The starting design was a 68-residue helical minibinder that lay with its second and third helices against a helical face of FliS, the flagellar export chaperone from Campylobacterales. All structures and changes in binding described here were computed, not measured.

Target sequence: MTTEELLKQQQATDEENNSAVQAYKRNNLHIESKIKLVEALYEGILRFNSNLIKAIEENDVEAKVEWANKSSSIFIELMNALDMDSEGTIAQYLQGLYSQQLQYLFEANRDNDIEKVELVNKVVRGLLEAWREVAFEQK

Starting binder: MSNLEEQIEAIEELIEELDDDDEETREILEFALEELKEDPGDEEAAEIVQLMYLAYGGDIRFNLPLKI

A model of the two together, with the target as the first chain:
């Protein structure tokens, strides 16, 4: 093998490694973004529910409906994001759990029931804690 | 297509409204927005953008063209 052939092999190998490194970096950013996205969605629910409670206390019906709908929309998107094929039994459990939270938010909005909103928050804080533990283990 | 351009503008406005304390969120949104501009059919980037916007109190009817 001539020196020229060795240099061409080395150059081709370097180019493959650079392309693989760029693909690896993009994949890591997507994974980290999805981990942070779920965390942000749970935190968003807690913020929206805090505003929902304030709206109930102030008898502000328009704000109450707005915040309840925003909180519910996050649960709907979380349910839509479940991968029932690859996550199996856990996805079915979360789908049921999220659906129950939607029911609680509907009842809280209908009945001005702050205790139901607090029950939703308790579940979400538990989910957030569990999610942060999984995200930490991925590192 | 025009929906995509409107959605991009809405996300750019969100990025400008983020506090300095939200640097990680800003980086994620900027990264996903650049991916979406490079490939408008990138469903993962579109999902990240839409859901992050939703998490920050965006309009419920804000729909990206890739569904949800």
């Amino acid at each position: 093998m001539t020196t020229e052939e060795l240099l061409k092999q080395q150059q081709a190998t370097d180019e493959e490694n650079n392309s693989a490194v760029q693909a690896y970096k993009r994949n890591n950013l997507h994974i980290e973004s999805k981990i942070k996205l779920v965390e942000a969605l749970y935190e968003g629910i807690l913020r929206f529910n805090s505003n929902l409670i304030k709206a109930i206390e102030e008898n502000d019906v328009e704000a109450k409906v707005e915040w309840a709908n925003k909180s519910s929309s996050i649960f709907i998107e979380l349910m839509n994001a479940l991968d029932m094929d690859s996550e199996g039994t856990i996805a079915q459990y979360l789908q049921g759990l999220y659906s129950q939270q939607l029911q609680y938010l509907f009842e809280a909005n209908r009945d001005n029931d702050i205790e139901k909103v607090e029950l939703v928050n308790k579940v979400v804080r538990g989910l957030l804690e569990a999610w942060r533990e999984v995200a930490f283990e991925q590192k | 297509m025009s929906n995509l351009e409107e959605q991009i503008e809405a996300i750019e406005e969100l990025i400008e409204e983020l506090d300095d304390d939200d640097e990680e969120t800003r980086e994620i949104l900027e990264f996903a927005l650049e991916e979406l501009k490079e490939d408008p059919g990138d469903e993962e980037a579109a999902e990240i953008v839409q859901l992050m916007y939703l998490a920050y109190g965006g309009d419920i009817r804000f729909n990206l063209p890739l569904k949800i």

On binder helix 2, E24 and I28 rested against target K36, I28 also met S33, F31 covered L29, and E35 formed a salt bridge with R26. On helix 3, E44 hydrogen-bonded to target H30, while L51, M52 and A55 shared a hydrophobic patch made of target L37, A40 and L41. Binder L54 lay across target S73, I74 and E77. Backbone hydrogen bonds linked binder A55 to target R47 and binder G57 to target K70.

Following E24->K/E38->H, the first candidate was predicted to bind about as strongly as the start. Binder position 24 traded its contact with target K36 for a salt bridge to E32, and binder E27 picked up target L29. Position 38 had no lasting contact either way. The exchange apparently came out even, and the start remained the working design.

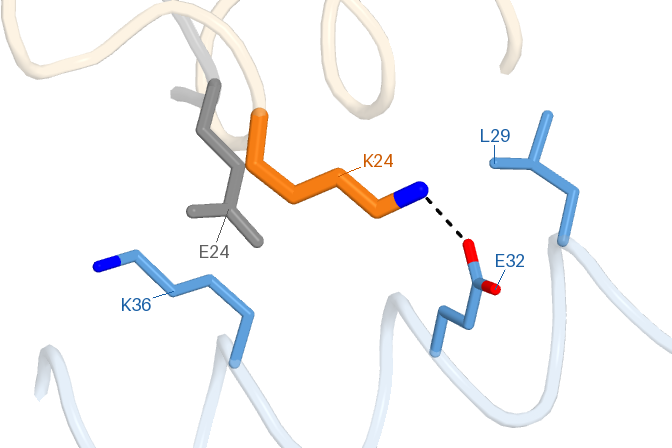
Binder E24->K, with the old side chain in gray, the new one in orange, and target L29, E32 and K36 in blue. Dashes in these pictures mark polar contacts in a single prediction; the text goes by what most predictions agree on, which may be fewer bonds.

E47->A/M52->L gave a worse predicted binder and was dropped. Binder M52 had rested on target L37 and A40, while E47 had only grazed L37. The new complex could not be placed reliably, so neither the branched leucine nor the lost charge could be singled out.

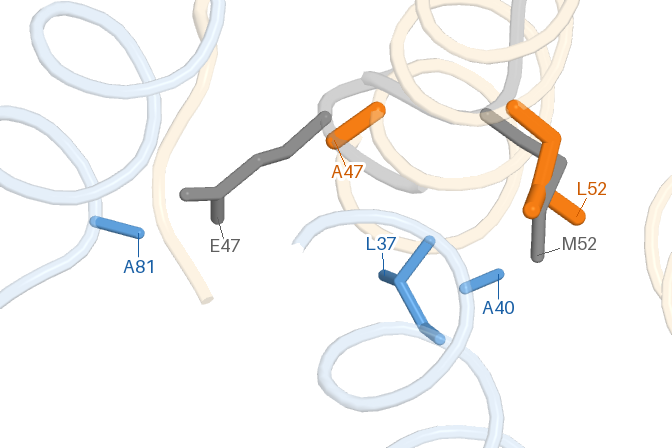
Binder M52->L and E47->A near target L37, A40 and A81.

Model output for I28->H/E35->W showed impaired binding. No dependable structure emerged, but the mutations put a polar ring where isoleucine had met target S33 and K36, and removed the acid that paired with target R26. Either could have hurt, and neither was kept.

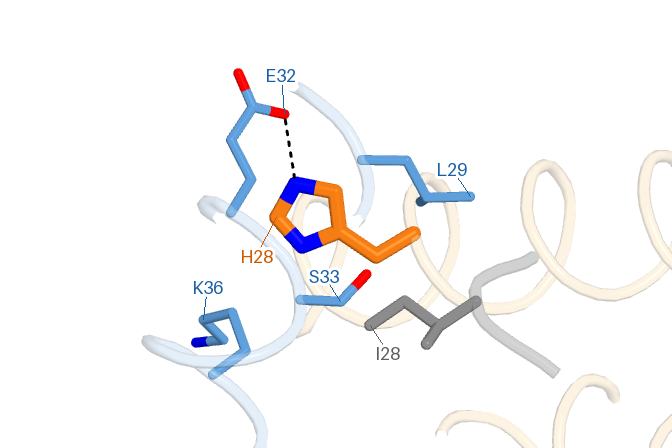
Binder I28->H with target L29, E32, S33 and K36.

E38->D in the binder was expected to leave affinity essentially intact. Neither acid made a persistent contact with FliS, consistent with a position outside the interface. The working design stayed the same.

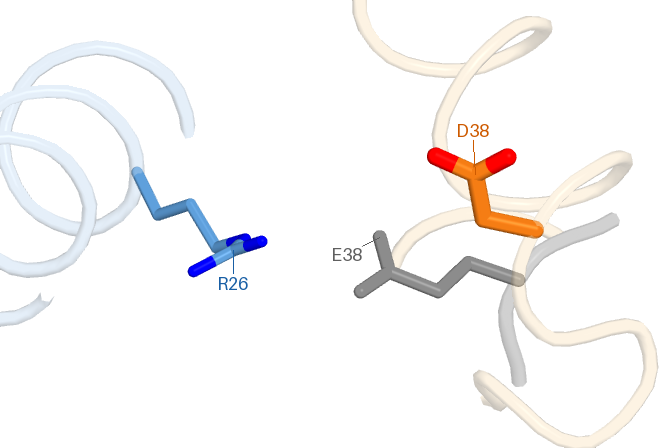
Binder E38->D shown with target R26.

With A55->T/I68->M, predicted affinity fell, and the pair was discarded. Binder A55 had sat against target A40 and L41, whereas the terminal I68 only brushed N80. Threonine's branched, polar side chain may have suited that hydrophobic spot poorly, though the binding mode was uncertain and the mutations were not separated.

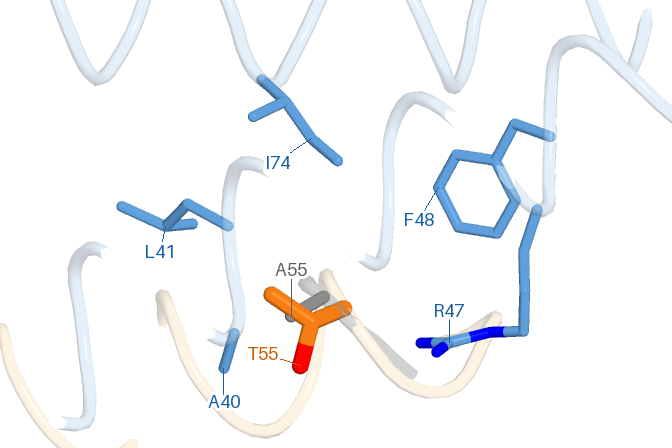
Binder A55->T among target A40, L41, R47, F48 and I74.

The calculations indicated that E47->K/L54->F disfavored complex formation. This candidate reversed a charge at the fringe of the interface and put a rigid ring where leucine had fitted against target S73, I74 and E77. Without a trustworthy structure the cause stayed open, and the working design was retained.

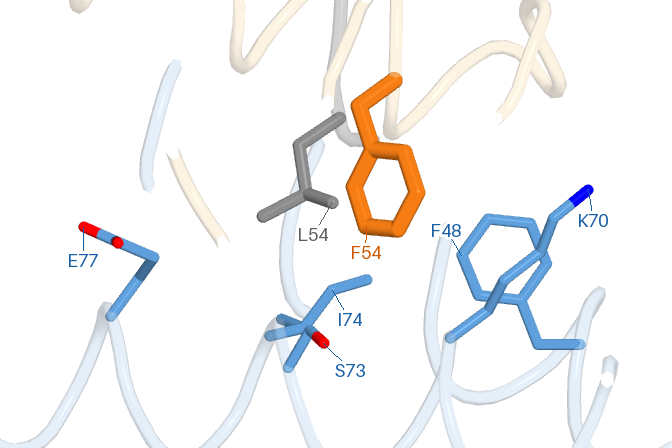
Binder L54->F with target F48, K70, S73, I74 and E77.

Following L54->Y alone, the binder was predicted to bind more weakly, so leucine stayed. Here the loss belonged to position 54. The new arrangement was unresolved, but the result suggested that the surface around target I74 suited leucine better than an aromatic ring, which might also account for the phenylalanine candidate.

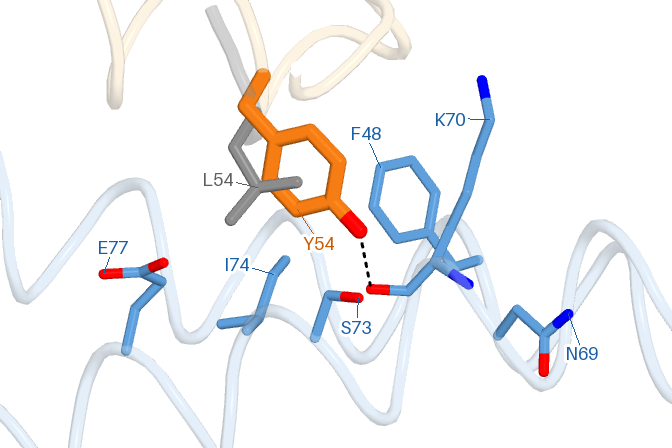
Binder L54->Y near target K70, S73, I74 and E77.

I28->A/A55->F made a far worse predicted binder, with no convincing placement on FliS, and was rejected. It trimmed the side chain that met target S33 and K36 and added a large ring where alanine had lain close to target A40 and L41. Lost packing and crowding were both plausible causes.

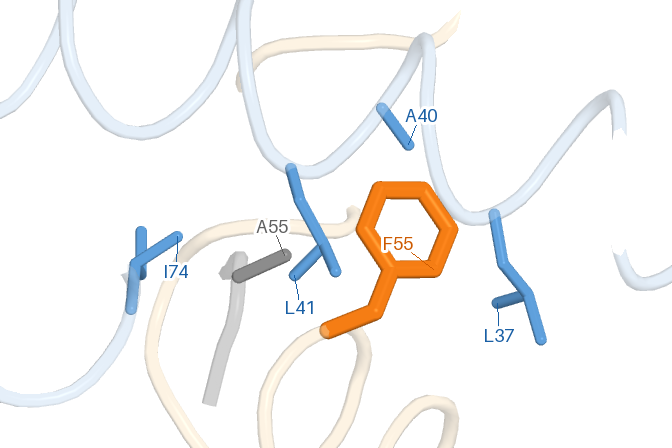
Binder A55->F with target L37, A40, L41 and I74.

For E44->R, the model reported impaired binding. Binder E44 had hydrogen-bonded to target H30, and a long, positive arginine probably could not stand in for that carboxylate. The mutant's own contacts were too uncertain to read, and glutamate was retained.

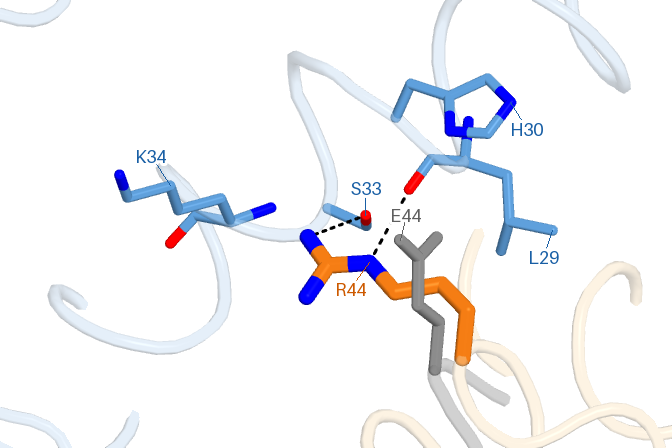
Binder E44->R beside target L29, H30, S33 and K34.

E24->K/I48->P was expected to lower affinity and was not carried forward. Binder I48 had made only light contact with target S33 and L37, but it sat within helix 3, where proline would remove a backbone hydrogen bond. Since E24->K had been tolerated in the first candidate, a disturbed helix seemed the likelier cause, although no reliable complex was available to show it.

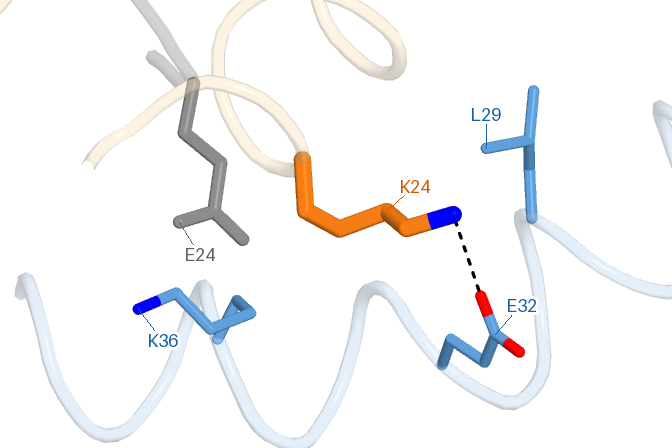
Binder E24->K with target L29, E32 and K36.

With L54->S, computed affinity fell, and the binder had no well-defined position on the target. Serine is small and polar, so it presumably gave up leucine's packing against target S73, I74 and E77. Both a smaller and a larger residue had now lost as single mutations, and L54 stayed.

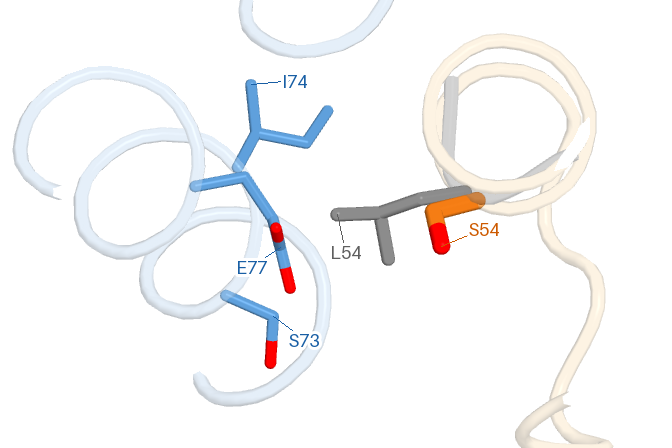
Binder L54->S facing target S73, I74 and E77.

The calculations indicated that M52->G favored complex formation, and this candidate became the working design. Methionine had contacted target L37 and A40, whereas glycine hardly reached L37. Elsewhere, binder I28 gained target L37, and binder E35 settled against target H30 with a hydrogen bond as E44 lost its own bond to that histidine. Glycine offers little packing and is usually unfavorable in a helix, so the benefit may have come from letting the binder reseat.

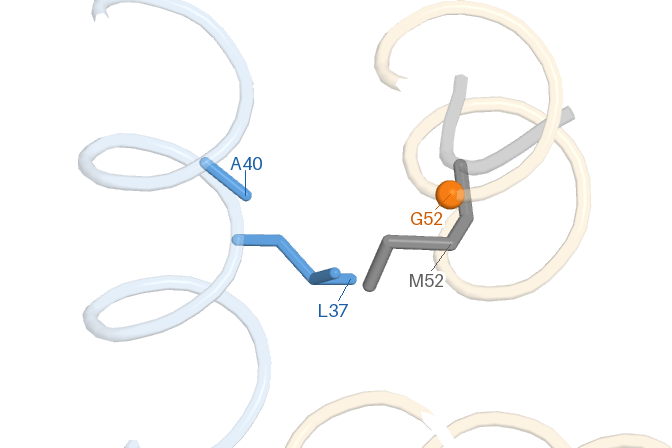
Binder M52->G opposite target L37 and A40.

Following Q7->L/G52->F, the binder was predicted to bind far more strongly than the glycine design, and both mutations were kept. F52 spread across target K36, L37 and A40, where a ring could cover hydrophobic side chains and the aliphatic stem of the lysine. Binder E44 regained its hydrogen bond to target H30, while the binder lost a salt bridge from E24 to K36 and the packing of I28 against L37 and E35 against H30. Position 7, on helix 1, had no regular target contact before or after. That made F52 the likelier source of the gain, though it was never tried alone.

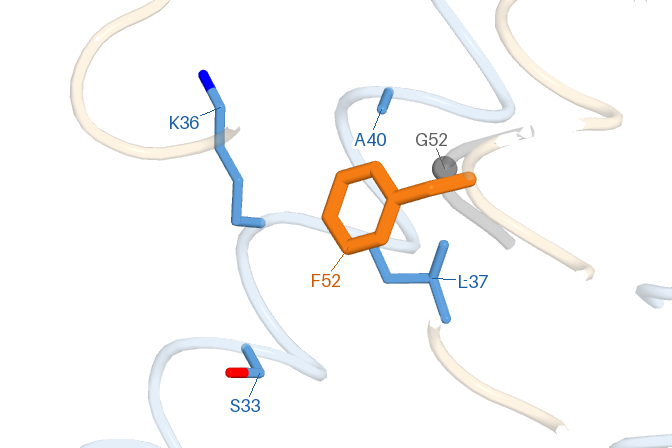
Binder G52->F with target S33, K36, L37 and A40.

E44->K/D59->A produced a far worse predicted binder than this new working design and was dropped. K44 still touched target H30 but lost glutamate's hydrogen bond to it and its salt bridge with target K34. In the binder's loop, A59 gave up a salt bridge to target K70, while also removing a close like-charge approach to E66. Losing acidic partners for both lysines probably outweighed that relief.

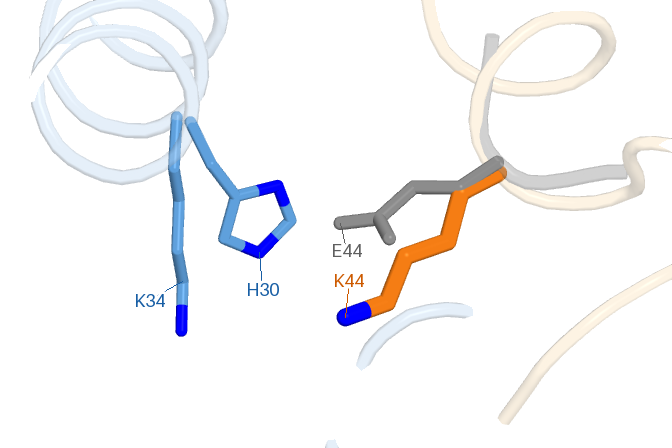
Binder E44->K beside target H30 and K34.

Model output for E24->D/Y56->H pointed to impaired binding, so neither was adopted. The shorter D24 no longer held its contact with target K36, while H56 skimmed target R47 and F48 much as tyrosine had. Binder D59 also lost both its salt bridge to target K70 and its unfavorable approach to E66, so part of the effect may have arisen away from the mutated sites.

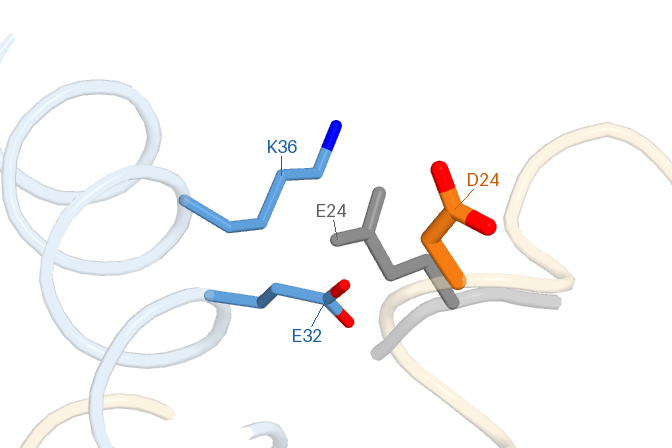
Binder E24->D with target E32 and K36.

E24->P/Y56->K was expected to lower affinity sharply and was set aside. Proline could have distorted helix 2 where it met target K36, and lysine would have brought a positive charge near target R47. Both explanations remained tentative because the complex could not be modelled with confidence.

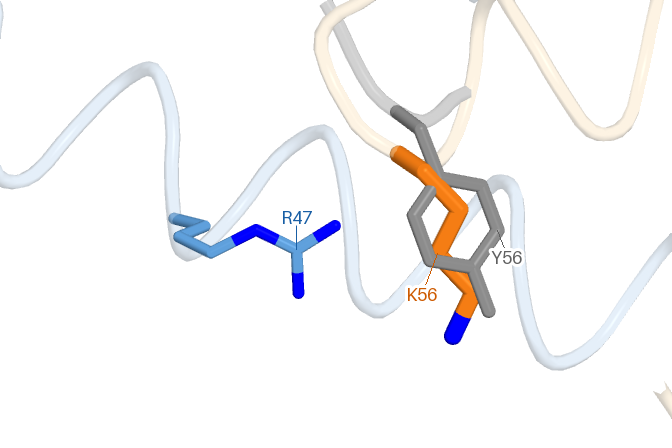
Binder Y56->K near target R47.

With E24->N/L54->K, predicted affinity fell steeply, leaving the working design unchanged. N24 lost contact with target K36. K54 looked well connected, with a hydrogen bond to target S73, packing against I74 and E77, and a salt bridge to E77. Those polar contacts may not have repaid the cost of stripping water from a charge in leucine's place, though the loss at position 24 could also have contributed.

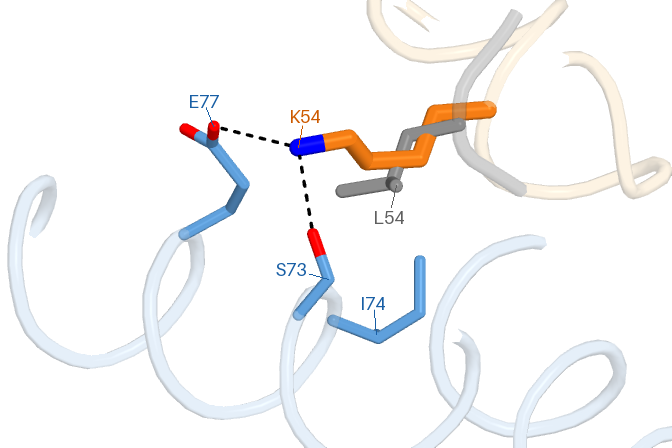
Binder L54->K with target S73, I74 and E77.

The calculations indicated that F31->I/I48->L favored complex formation, and both mutations entered the working design. Binder I31 kept target L29 but gave up phenylalanine's contact with R26. Where I48 had only glanced off target H30, S33 and L37, L48 sat firmly against S33 and L37. Moving the branch point farther from the backbone plausibly improved the fit, but the gain could be assigned only to the pair.

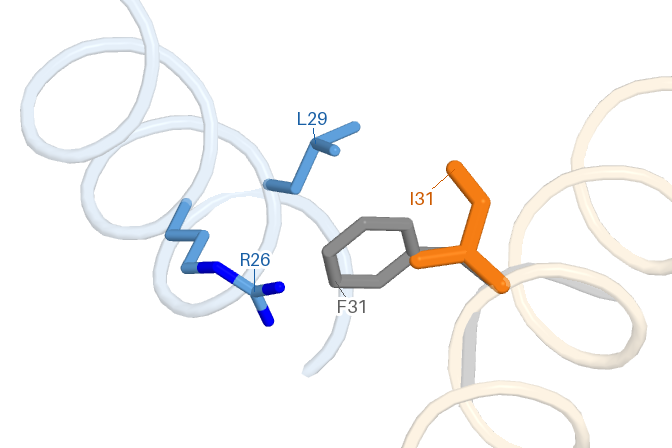
Binder F31->I with target R26 and L29.

That candidate was the best overall. It carried Q7->L/F31->I/I48->L/M52->F relative to the start, had a confidently modelled interface, and was predicted to bind far better than the starting design.

Final binder: MSNLEELIEAIEELIEELDDDDEETREILEIALEELKEDPGDEEAAELVQLFYLAYGGDIRFNLPLKI

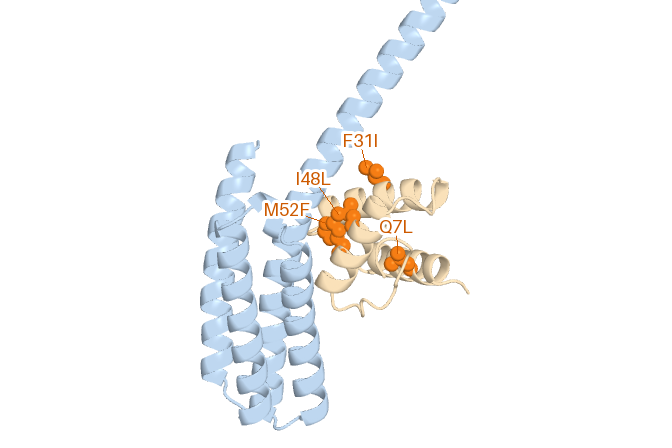
The whole final complex, with FliS in pale blue, the binder in pale orange, and side chains that differ from the start as orange spheres.

Taken together, the predictions favored a closely fitted hydrophobic face on binder helix 3: leucine at 48 against target S33 and L37, L51 against L37 and E77, phenylalanine at 52 over K36, L37 and A40, and a small alanine at 55 against A40 and L41. Size alone did not explain position 52, since glycine also beat methionine. At 54, leucine against target S73, I74 and E77 outperformed every candidate carrying an aromatic, small polar or charged replacement. Helix 2 added aliphatic packing through I28 and I31.

Around that core, the predictions favored keeping binder E35 paired with target R26, a long side chain such as glutamate at 24 near target K36, and the backbone hydrogen bonds from binder A55 and G57 to target R47 and K70. They also preferred glutamate to a positive residue at 44, although E44 was not among the final model's main contacts. Binder position 38 appeared tolerant. The mutations to avoid were replacements for L54 and charge reversal at 44 and, on the weaker evidence of paired mutations, larger residues at 55, lysine at 56 and proline in either interface helix.